The site on ribosome-binding factor A posed a mixed chemical problem. Exposed hydrophobic side chains lay beside small hydroxyl groups and open backbone, with arginines and acids around the rim. A binder had to cover the greasy parts without leaving polar groups buried and unpaired.

Target sequence: MESQRLKKVNSVLQQDLGELLDAFARDHFRGTLVSVSEVRVAPDLSYAKVFVSVFPTDRQGAVMKQVGDATGHLRHQLGQRIRNQMRVVPDLDFRLDTTLDERDKVDQALKGKGENPIK

Starting minibinder, 71 residues: SVIEHLIRLLIKLARKIARLKRRLAEAIRDGDEGKARETREDLEDSLSIFKRLMVELKKAEREKMERMRNQ

Predicted complex (target, then binder):
């Protein structure tokens, strides 16, 4: 089935991109974890959304800007890793995974509402 | 969920730490002092991040327990 094939492609891309972004963080952002949380590849493999988690969260802006500026280089490196597995190297669109930011928003709301006891 | 996300990050980082420990052992065995030093630095950085993620996980778990008690 096409969806099974796309799941395998997404998994391969997630692993290879995870390793590339890990090395990128090692080179540019020591003390920062940069991880791929999800990849969504188009059915024709021309395009992939790559969701990236960044910790600590105060580093997200700088990391995402620098990853964005390096997208062409990262795509080239990806092509070298996967050329034997895929005939097409997708264009990459890096997006921030905001899951960790959602906890920060909940924390702020709870601090403001923590004095409303339920009786 | 934030807790599930933190756990996934910790698992990925634990796998990286295991790989770095193996690379360090290999570099020491091969007498490659430069590679050993670089791998040790990467390992120390990864362990530091792991500790910080564990703190965040414990904090998130505590906050969840507080919300459940206050319902």
């Amino acid at each position: 089935m096409e969806s099974q094939r796309l799941k395998k492609v997404n998994s391969v891309l997630q692993q290879d991109l995870g390793e590339l972004l890990d090395a990128f963080a090692r080179d540019h952002f020591r003390g920062t974890l940069v991880s791929v949380s999800e990849v969504r590849v188009a059915p024709d493999l021309s395009y992939a959304k790559v969701f990236v988690s960044v910790f600590p969260t105060d580093r997200q802006g700088a990391v995402m800007k620098q990853v964005g500026d390096a997208t062409g280089h990262l795509r080239h490196q990806l092509g070298q890793r996967i050329r034997n597995q895929m005939r097409v190297v997708p264009d990459l669109d890096f997006r921030l995974d905001t899951t960790l930011d959602e906890r920060d928003k909940v924390d702020q709301a709870l601090k403001g509402k923590g004095e409303n006891p339920i009786k | 969920s934030v807790i599930e996300h933190l756990i996934r990050l910790l698992i990925k980082l634990a796998r990286k730490i295991a790989r770095l420990k193996r690379r360090l052992a290999e570099a020491i065995r091969d007498g490659d002092e430069g590679k050993a030093r670089e791998t040790r630095e990467d390992l120390e950085d990864s362990l530091s991040i792991f500790k910080r993620l564990m703190v965040e996980l414990k904090k998130a778990e505590r906050e969840k327990m507080e919300r459940m008690r206050n319902q």

The binder's first helix ran past target L100, S53, L33, S35 and D22, and its second past target R26, R30, F55 and R103. All structures and outcomes here reflect how a prediction model saw the interface, and none was measured in a laboratory.

## Step 1: positions 1 and 63

The binder was changed from S to N at position 1 and E to K at position 63. S1 had grazed target T99, while E63 formed a salt bridge with target R103 but lay near the like-charged D107.

Predicted binding was essentially unchanged, and the starting design stayed. N1 still grazed T99, and K63 found no lasting partner. Losing an attraction and a repulsion together may have cancelled out.

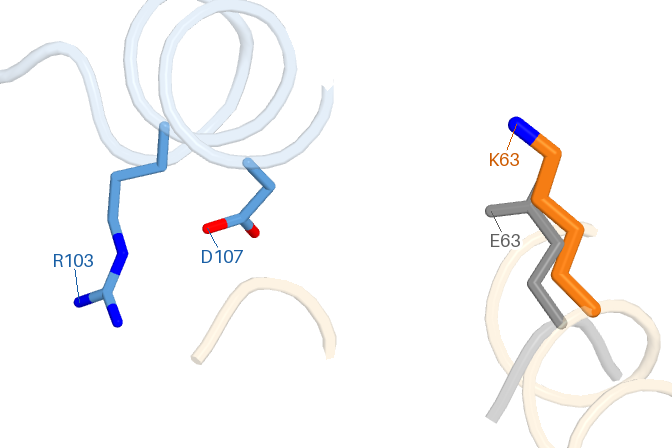
E to K at position 63 near target R103 and D107, with the old side chain gray, the new one orange and target residues blue. The close-ups each come from a single predicted structure, whose polar contacts are dashed; the text counts only contacts that most of the models share.

## Step 2: positions 9 and 45

Next came L to F at position 9 and D to N at position 45. L9 had rested against target L33, and D45 touched target R30 and hydrogen-bonded to the G31 backbone.

Predicted affinity decreased sharply. F9 spread across target L33, V34, S35, S53, V54 and F55, but N45 lost contact, and binder H5 and K12 gave up their original hydrogen bonds. The ring may have crowded out its neighbours' polar contacts, though the lost acid could also have mattered.

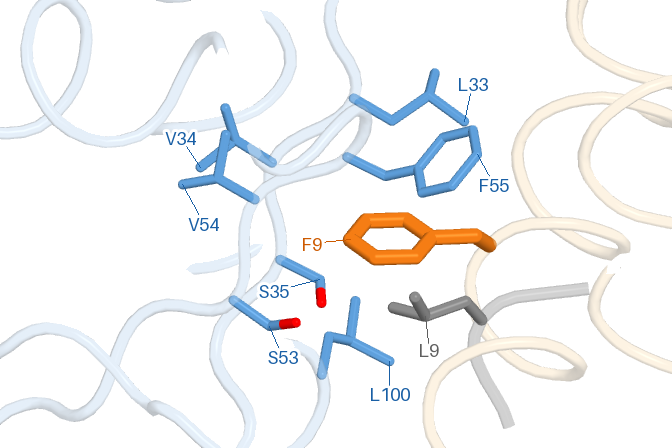
L to F at position 9, with target L33, S35, S53 and F55.

## Step 3: positions 6, 41 and 53

This step combined L to I at position 6, E to I at position 41 and L to N at position 53. The leucines had covered target L100 and F55 respectively, and the backbone of E41 hydrogen-bonded to target R30.

The variant scored far below the start, with no reliable placement on the target. Setting a polar amide against F55 was one plausible cause.

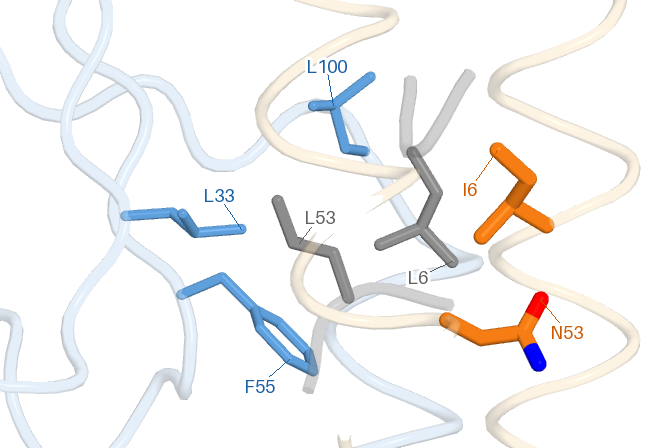
L to N at position 53 and L to I at position 6, with target L33, F55 and L100.

## Step 4: positions 53 and 67

The substitutions were L to Y at position 53 and R to F at position 67. L53 had leaned on target F55, whereas R67 only brushed target V106 and L110.

Predicted binding was greatly reduced, and the binder's position became uncertain. Tyrosine may have fitted poorly in the leucine's space, but its effect could not be separated from that of F67.

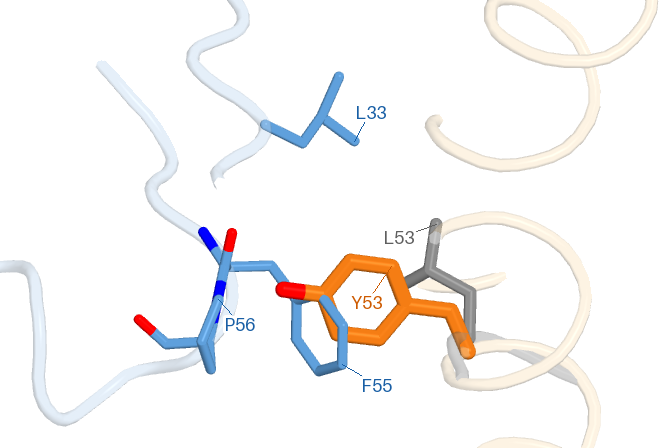
L to Y at position 53, overlaid on the earlier pose, with target L33, F55 and P56.

## Step 5: positions 9 and 41

Here L to M at position 9 accompanied E to Q at position 41, replacing the residues that met target L33 and R30.

The pair was computed to be unfavorable. M9 still touched L33 and Q41 lay against R30, but binder K12 and D45 lost their hydrogen bonds to target S35 and G31. Flexible methionine may have seated the helix less well, or the missing charge near R30 may have counted.

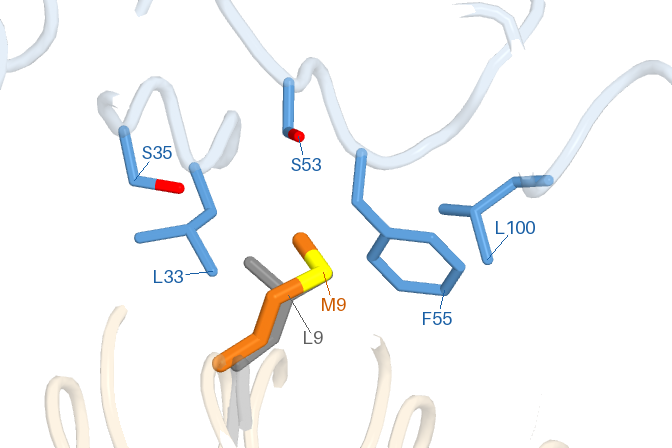
L to M at position 9, with target L33, S35 and F55.

## Step 6: positions 5, 56 and 59

The binder received H to Y at position 5, E to H at position 56 and K to H at position 59. H5 had hydrogen-bonded to target S53 and touched T99 and L100. E56 met target F55 and paired with R103, an arginine that K59 also approached.

Predicted affinity fell steeply. Y5 kept the histidine's partners and added target D97, H56 retained only F55, and H59 made no lasting contact. The lost salt bridge offered one explanation, along with broken hydrogen bonds to target S35 and G31.

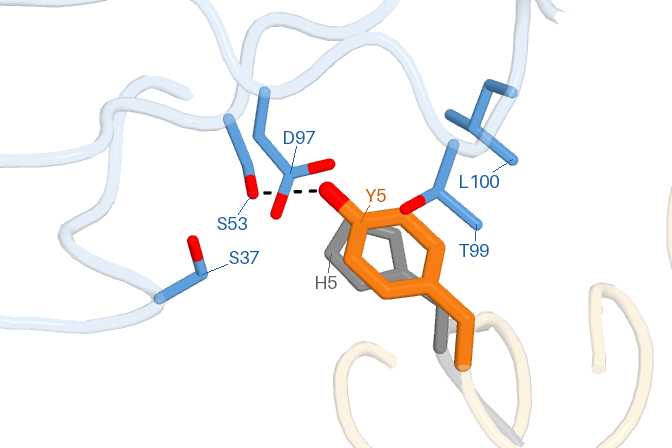
H to Y at position 5, with target S53, D97, T99 and L100.

## Step 7: positions 6, 9 and 56

This variant carried L to Q at position 6, L to I at position 9 and E to D at position 56. The original residues had contacted target L100, L33, and F55 and R103, respectively.

It scored far below the start and could not be placed with confidence. Even conservative swaps alter geometry: isoleucine branches nearer the backbone, and aspartate has less reach. Either, or the polar Q6, might have spoiled the fit.

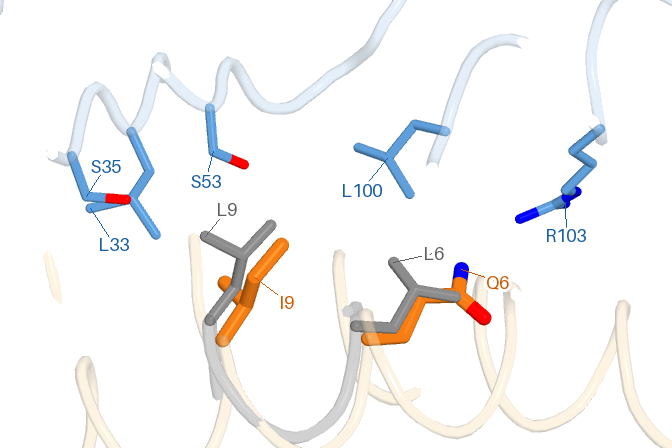
L to I at position 9 and L to Q at position 6, with target L33, L100 and R103.

## Step 8: positions 1, 41 and 59

The changes were S to T at position 1, E to F at position 41 and K to M at position 59. The old residues had sat by target T99, R30 and R103, in that order.

Predicted binding was reduced. T1 skimmed target T99 and E102, F41 kept the backbone hydrogen bond and leaned on R30, and M59 had no regular partner. These contacts did not explain the decline, although an acid near R30 was again missing.

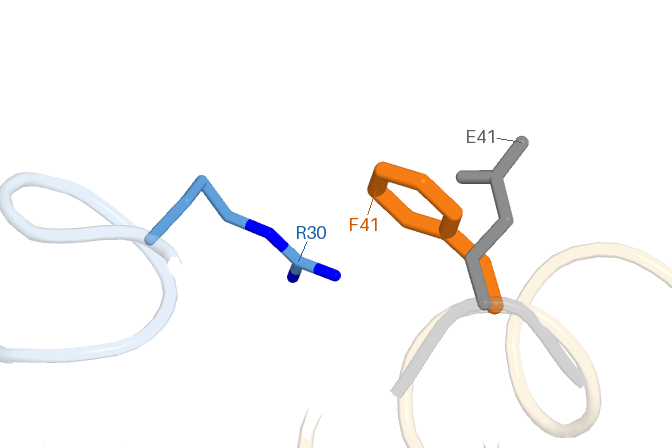
E to F at position 41 beside target R30.

## Step 9: positions 9, 52 and 53

L to F at position 9 was joined by R to A at position 52 and L to Q at position 53. L9 had touched target L33, R52 target F55 and P56, and L53 target F55.

The combination was computed to be highly unfavorable and gave no dependable pose. Each replacement of L53 had now coincided with this result, suggesting that leucine suited the F55 surface, though none was tested alone.

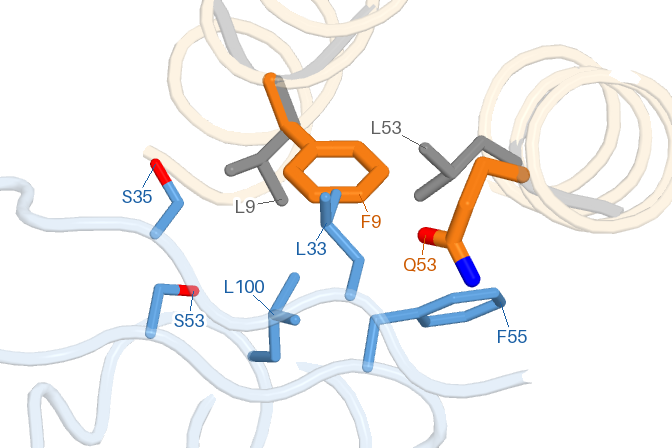
L to F at position 9 and L to Q at position 53, overlaid on the earlier pose, with target L33 and F55.

## Step 10: positions 8 and 52

This step paired R to F at position 8 with R to Q at position 52. R8 had no consistent target contact, and R52 touched target F55 and P56 while lying close to the target's R59.

Predicted affinity increased, making this the best design so far. F8 settled against target S37, Q52 kept F55, and binder I49 reached target L33, although binder K12 lost its hydrogen bonds. New ring contact and less repulsion from a positively charged target surface could both have helped.

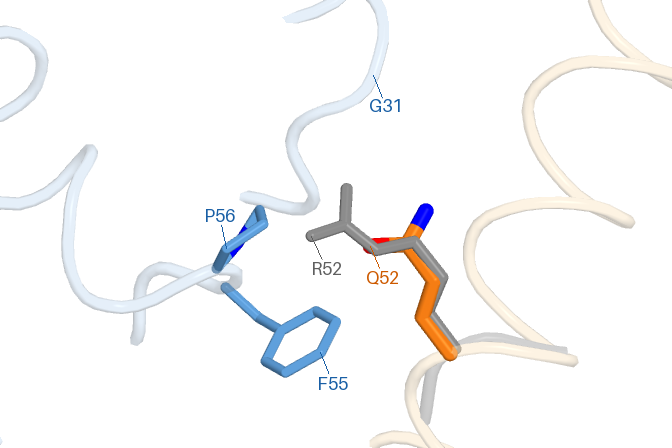
R to Q at position 52, with target G31, F55 and P56.

## Step 11: positions 49 and 67

On that new background came I to N at position 49 and R to K at position 67. I49 had covered target G31, T32, L33 and F55, while R67 had no stable contact.

Predicted binding was much reduced. N49 made only a hydrogen bond to the G31 backbone, and binder D45 lost its own bond there. Because K67 also stayed off the target, the loss of hydrophobic cover at position 49 was the likelier cause.

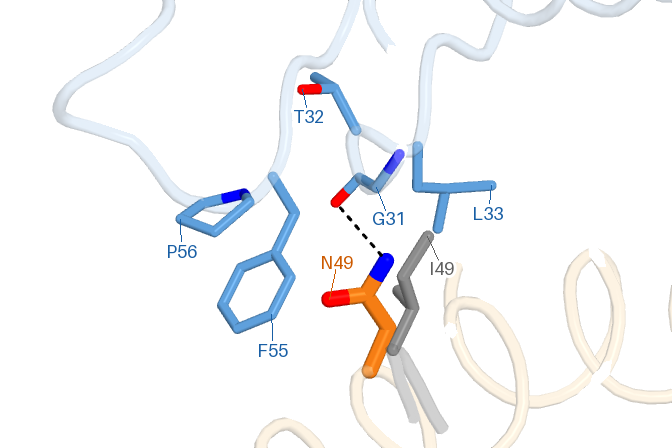
I to N at position 49, with target G31, T32, L33 and F55.

## Step 12: positions 5 and 49

The substitutions were H to N at position 5, which had bonded to target S53, and I to S at position 49, which had spanned target G31 to L33 and F55.

The result scored far below the best design so far, with no trustworthy binding arrangement. Both replacements were smaller and polar, and probably left too little surface against the target.

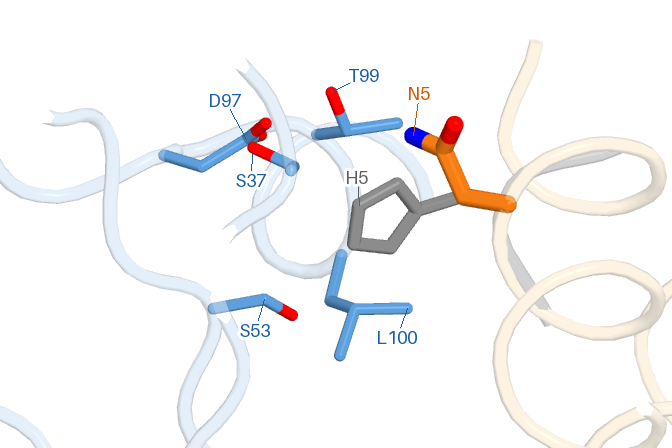
H to N at position 5, overlaid on the earlier pose, with target S53, T99 and L100.

## Step 13: positions 6, 12 and 13

The first helix took L to Y at position 6, K to H at position 12 and L to A at position 13. L6 had met target L100, K12 no longer had a regular partner, and L13 just reached target L33.

Predicted binding improved, and all three were carried forward. Y6 bridged target L100 and F55. H12 hydrogen-bonded to target D22 and S35 while lying against L33, which A13 still grazed, and binder F8 extended to S35. The rings seemed suited to this mixed surface, offering both flat faces and polar groups, but no single substitution could be credited.

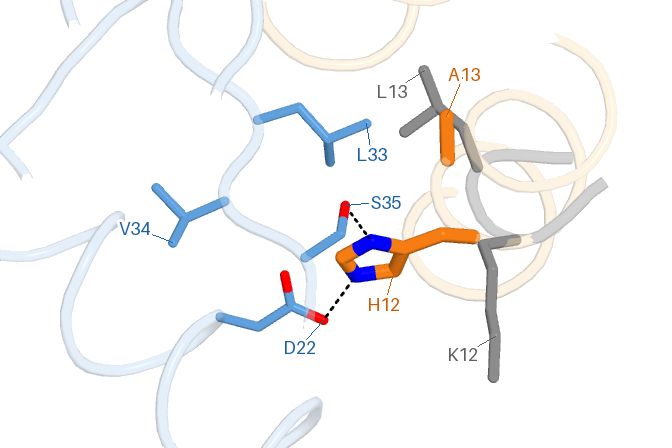
K to H at position 12 and L to A at position 13, with target D22, L33 and S35.

## Step 14: positions 8, 23 and 42

Next were F to Y at position 8, R to N at position 23 and D to G at position 42. F8 had covered target S35 and S37, R23 lay near the like-charged target R26, and D42 rested against that same arginine.

Predicted affinity dropped substantially. Y8 added a hydrogen bond to the target V36 backbone, but N23 and G42 made no lasting contacts, and binder H12 lost its hydrogen bonds. Glycine may also have loosened the helix.

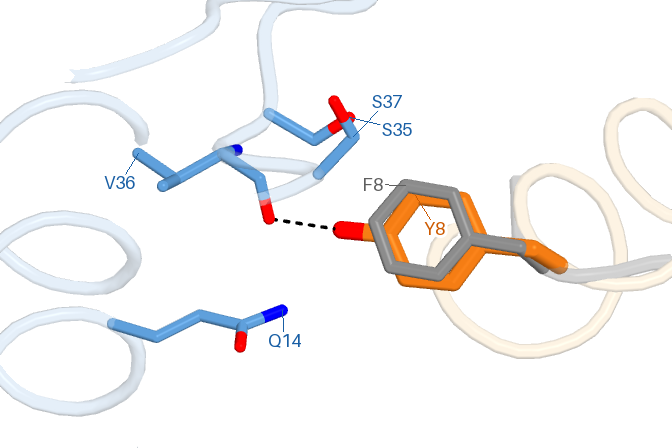
F to Y at position 8, with target S35, V36 and S37.

## Step 15: positions 16, 20 and 50

This step introduced K to L at position 16, L to N at position 20 and F to Y at position 50. Only K16 had held a target contact, a salt bridge with D22.

The set was computed to be favorable and became the best design so far. L16 lay against D22, N20 and Y50 stayed off the target, and binder R19 also lost its salt bridge to D22. The contacts did not explain the gain; effects within the binder's own fold were possible.

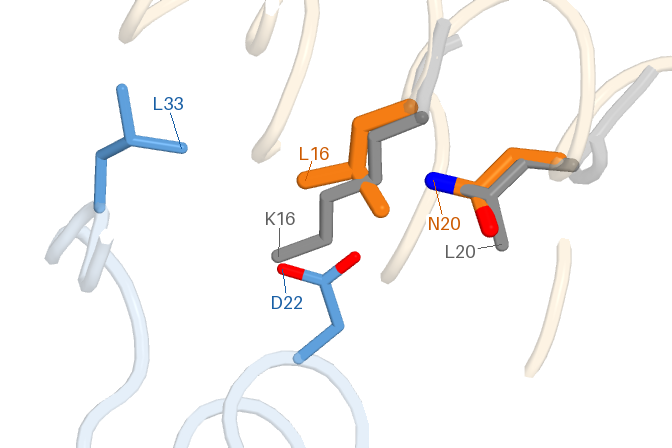
K to L at position 16 and L to N at position 20, with target D22 and L33.

## Step 16: positions 5, 9 and 41

The changes were H to Q at position 5, L to Y at position 9 and E to D at position 41. H5 had bonded to target S53, L9 touched target L33, and E41 by now formed a salt bridge with target R30.

The variant scored well below the best design so far. The binder shifted: Y9 reached target V54 and F55, Q5 kept only L100, and D41 held R30 through its own backbone. Binder Y6, F8 and H12 all lost contacts, suggesting that the larger residue at position 9 displaced the helix.

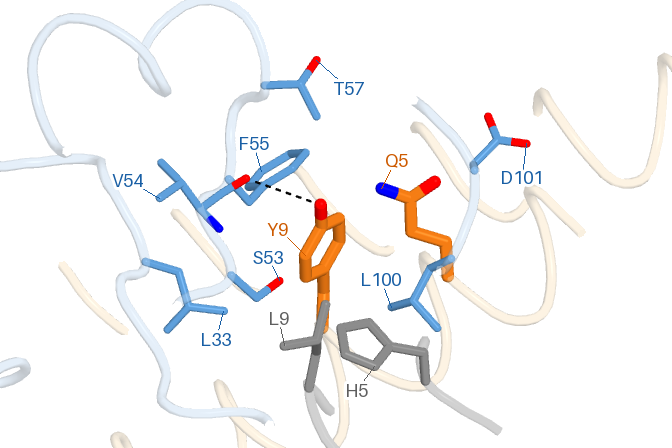
L to Y at position 9 and H to Q at position 5, with target L33, S53, V54, F55 and L100.

## Step 17: positions 8 and 56

F to Y at position 8 was combined with E to L at position 56. F8 had lain over target S35 and S37, and E56 touched target F55 and paired with R103.

Predicted affinity decreased, so neither was kept. Y8 hydrogen-bonded to target Q14 and the V36 backbone, and L56 retained F55, but the salt bridge vanished and binder Y6 left F55. The new hydrogen bonds apparently did not repay those losses.

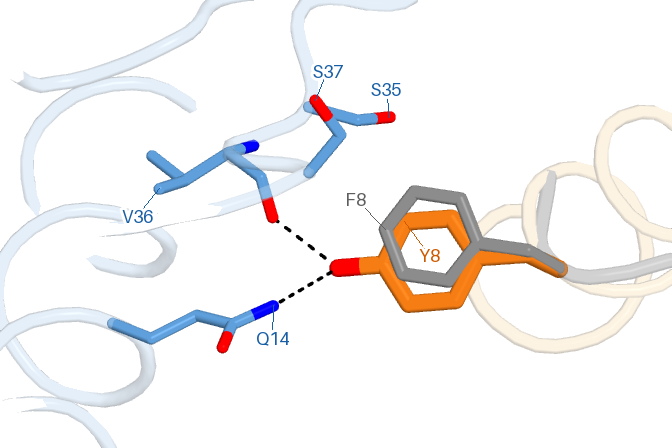
F to Y at position 8, with target Q14, S35, V36 and S37.

## The resulting design and its site

The best design overall came from step 15 and accumulated the substitutions of steps 10, 13 and 15. Its predicted binding was greatly improved over the start, with a confidently modelled interface.

Final sequence: SVIEHYIFLLIHAARLIARNKRRLAEAIRDGDEGKARETREDLEDSLSIYKQLMVELKKAEREKMERMRNQ

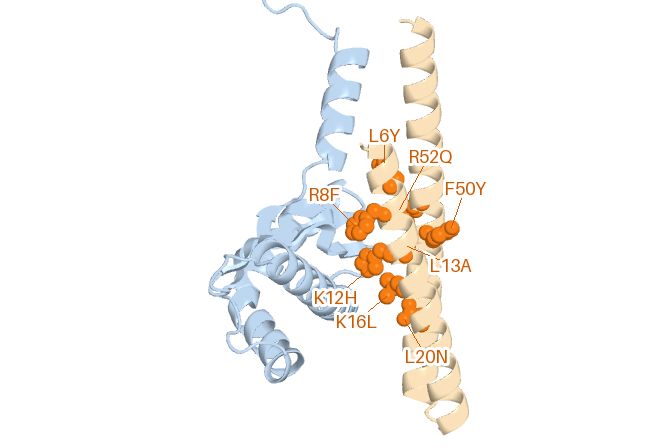
The whole final complex, with the target pale blue, the binder pale orange and side chains differing from the start as orange spheres.

The predictions favored medium-sized aliphatic side chains at the centre: binder L9, I49 and L53 against target L33 and F55. Around them they favored rings, with H5 bonding to target S53, Y6 spanning F55 and L100 and bonding to R103, F8 covering S35 and S37, and H12 linking D22 and S35. At the rim, binder acids E41, D42, D45 and E56 faced target R26, R30 and R103, while neutral Q52 and L16 suited the spots beside target F55 and D22.

Since substitutions always came in groups, these preferences remained inferences. The predictions argued against rings at position 9, polar residues at 49 or 53, replacing H5 or the acids at 41, 42, 45 and 56, and adding contacts at the expense of those that neighbouring residues already made.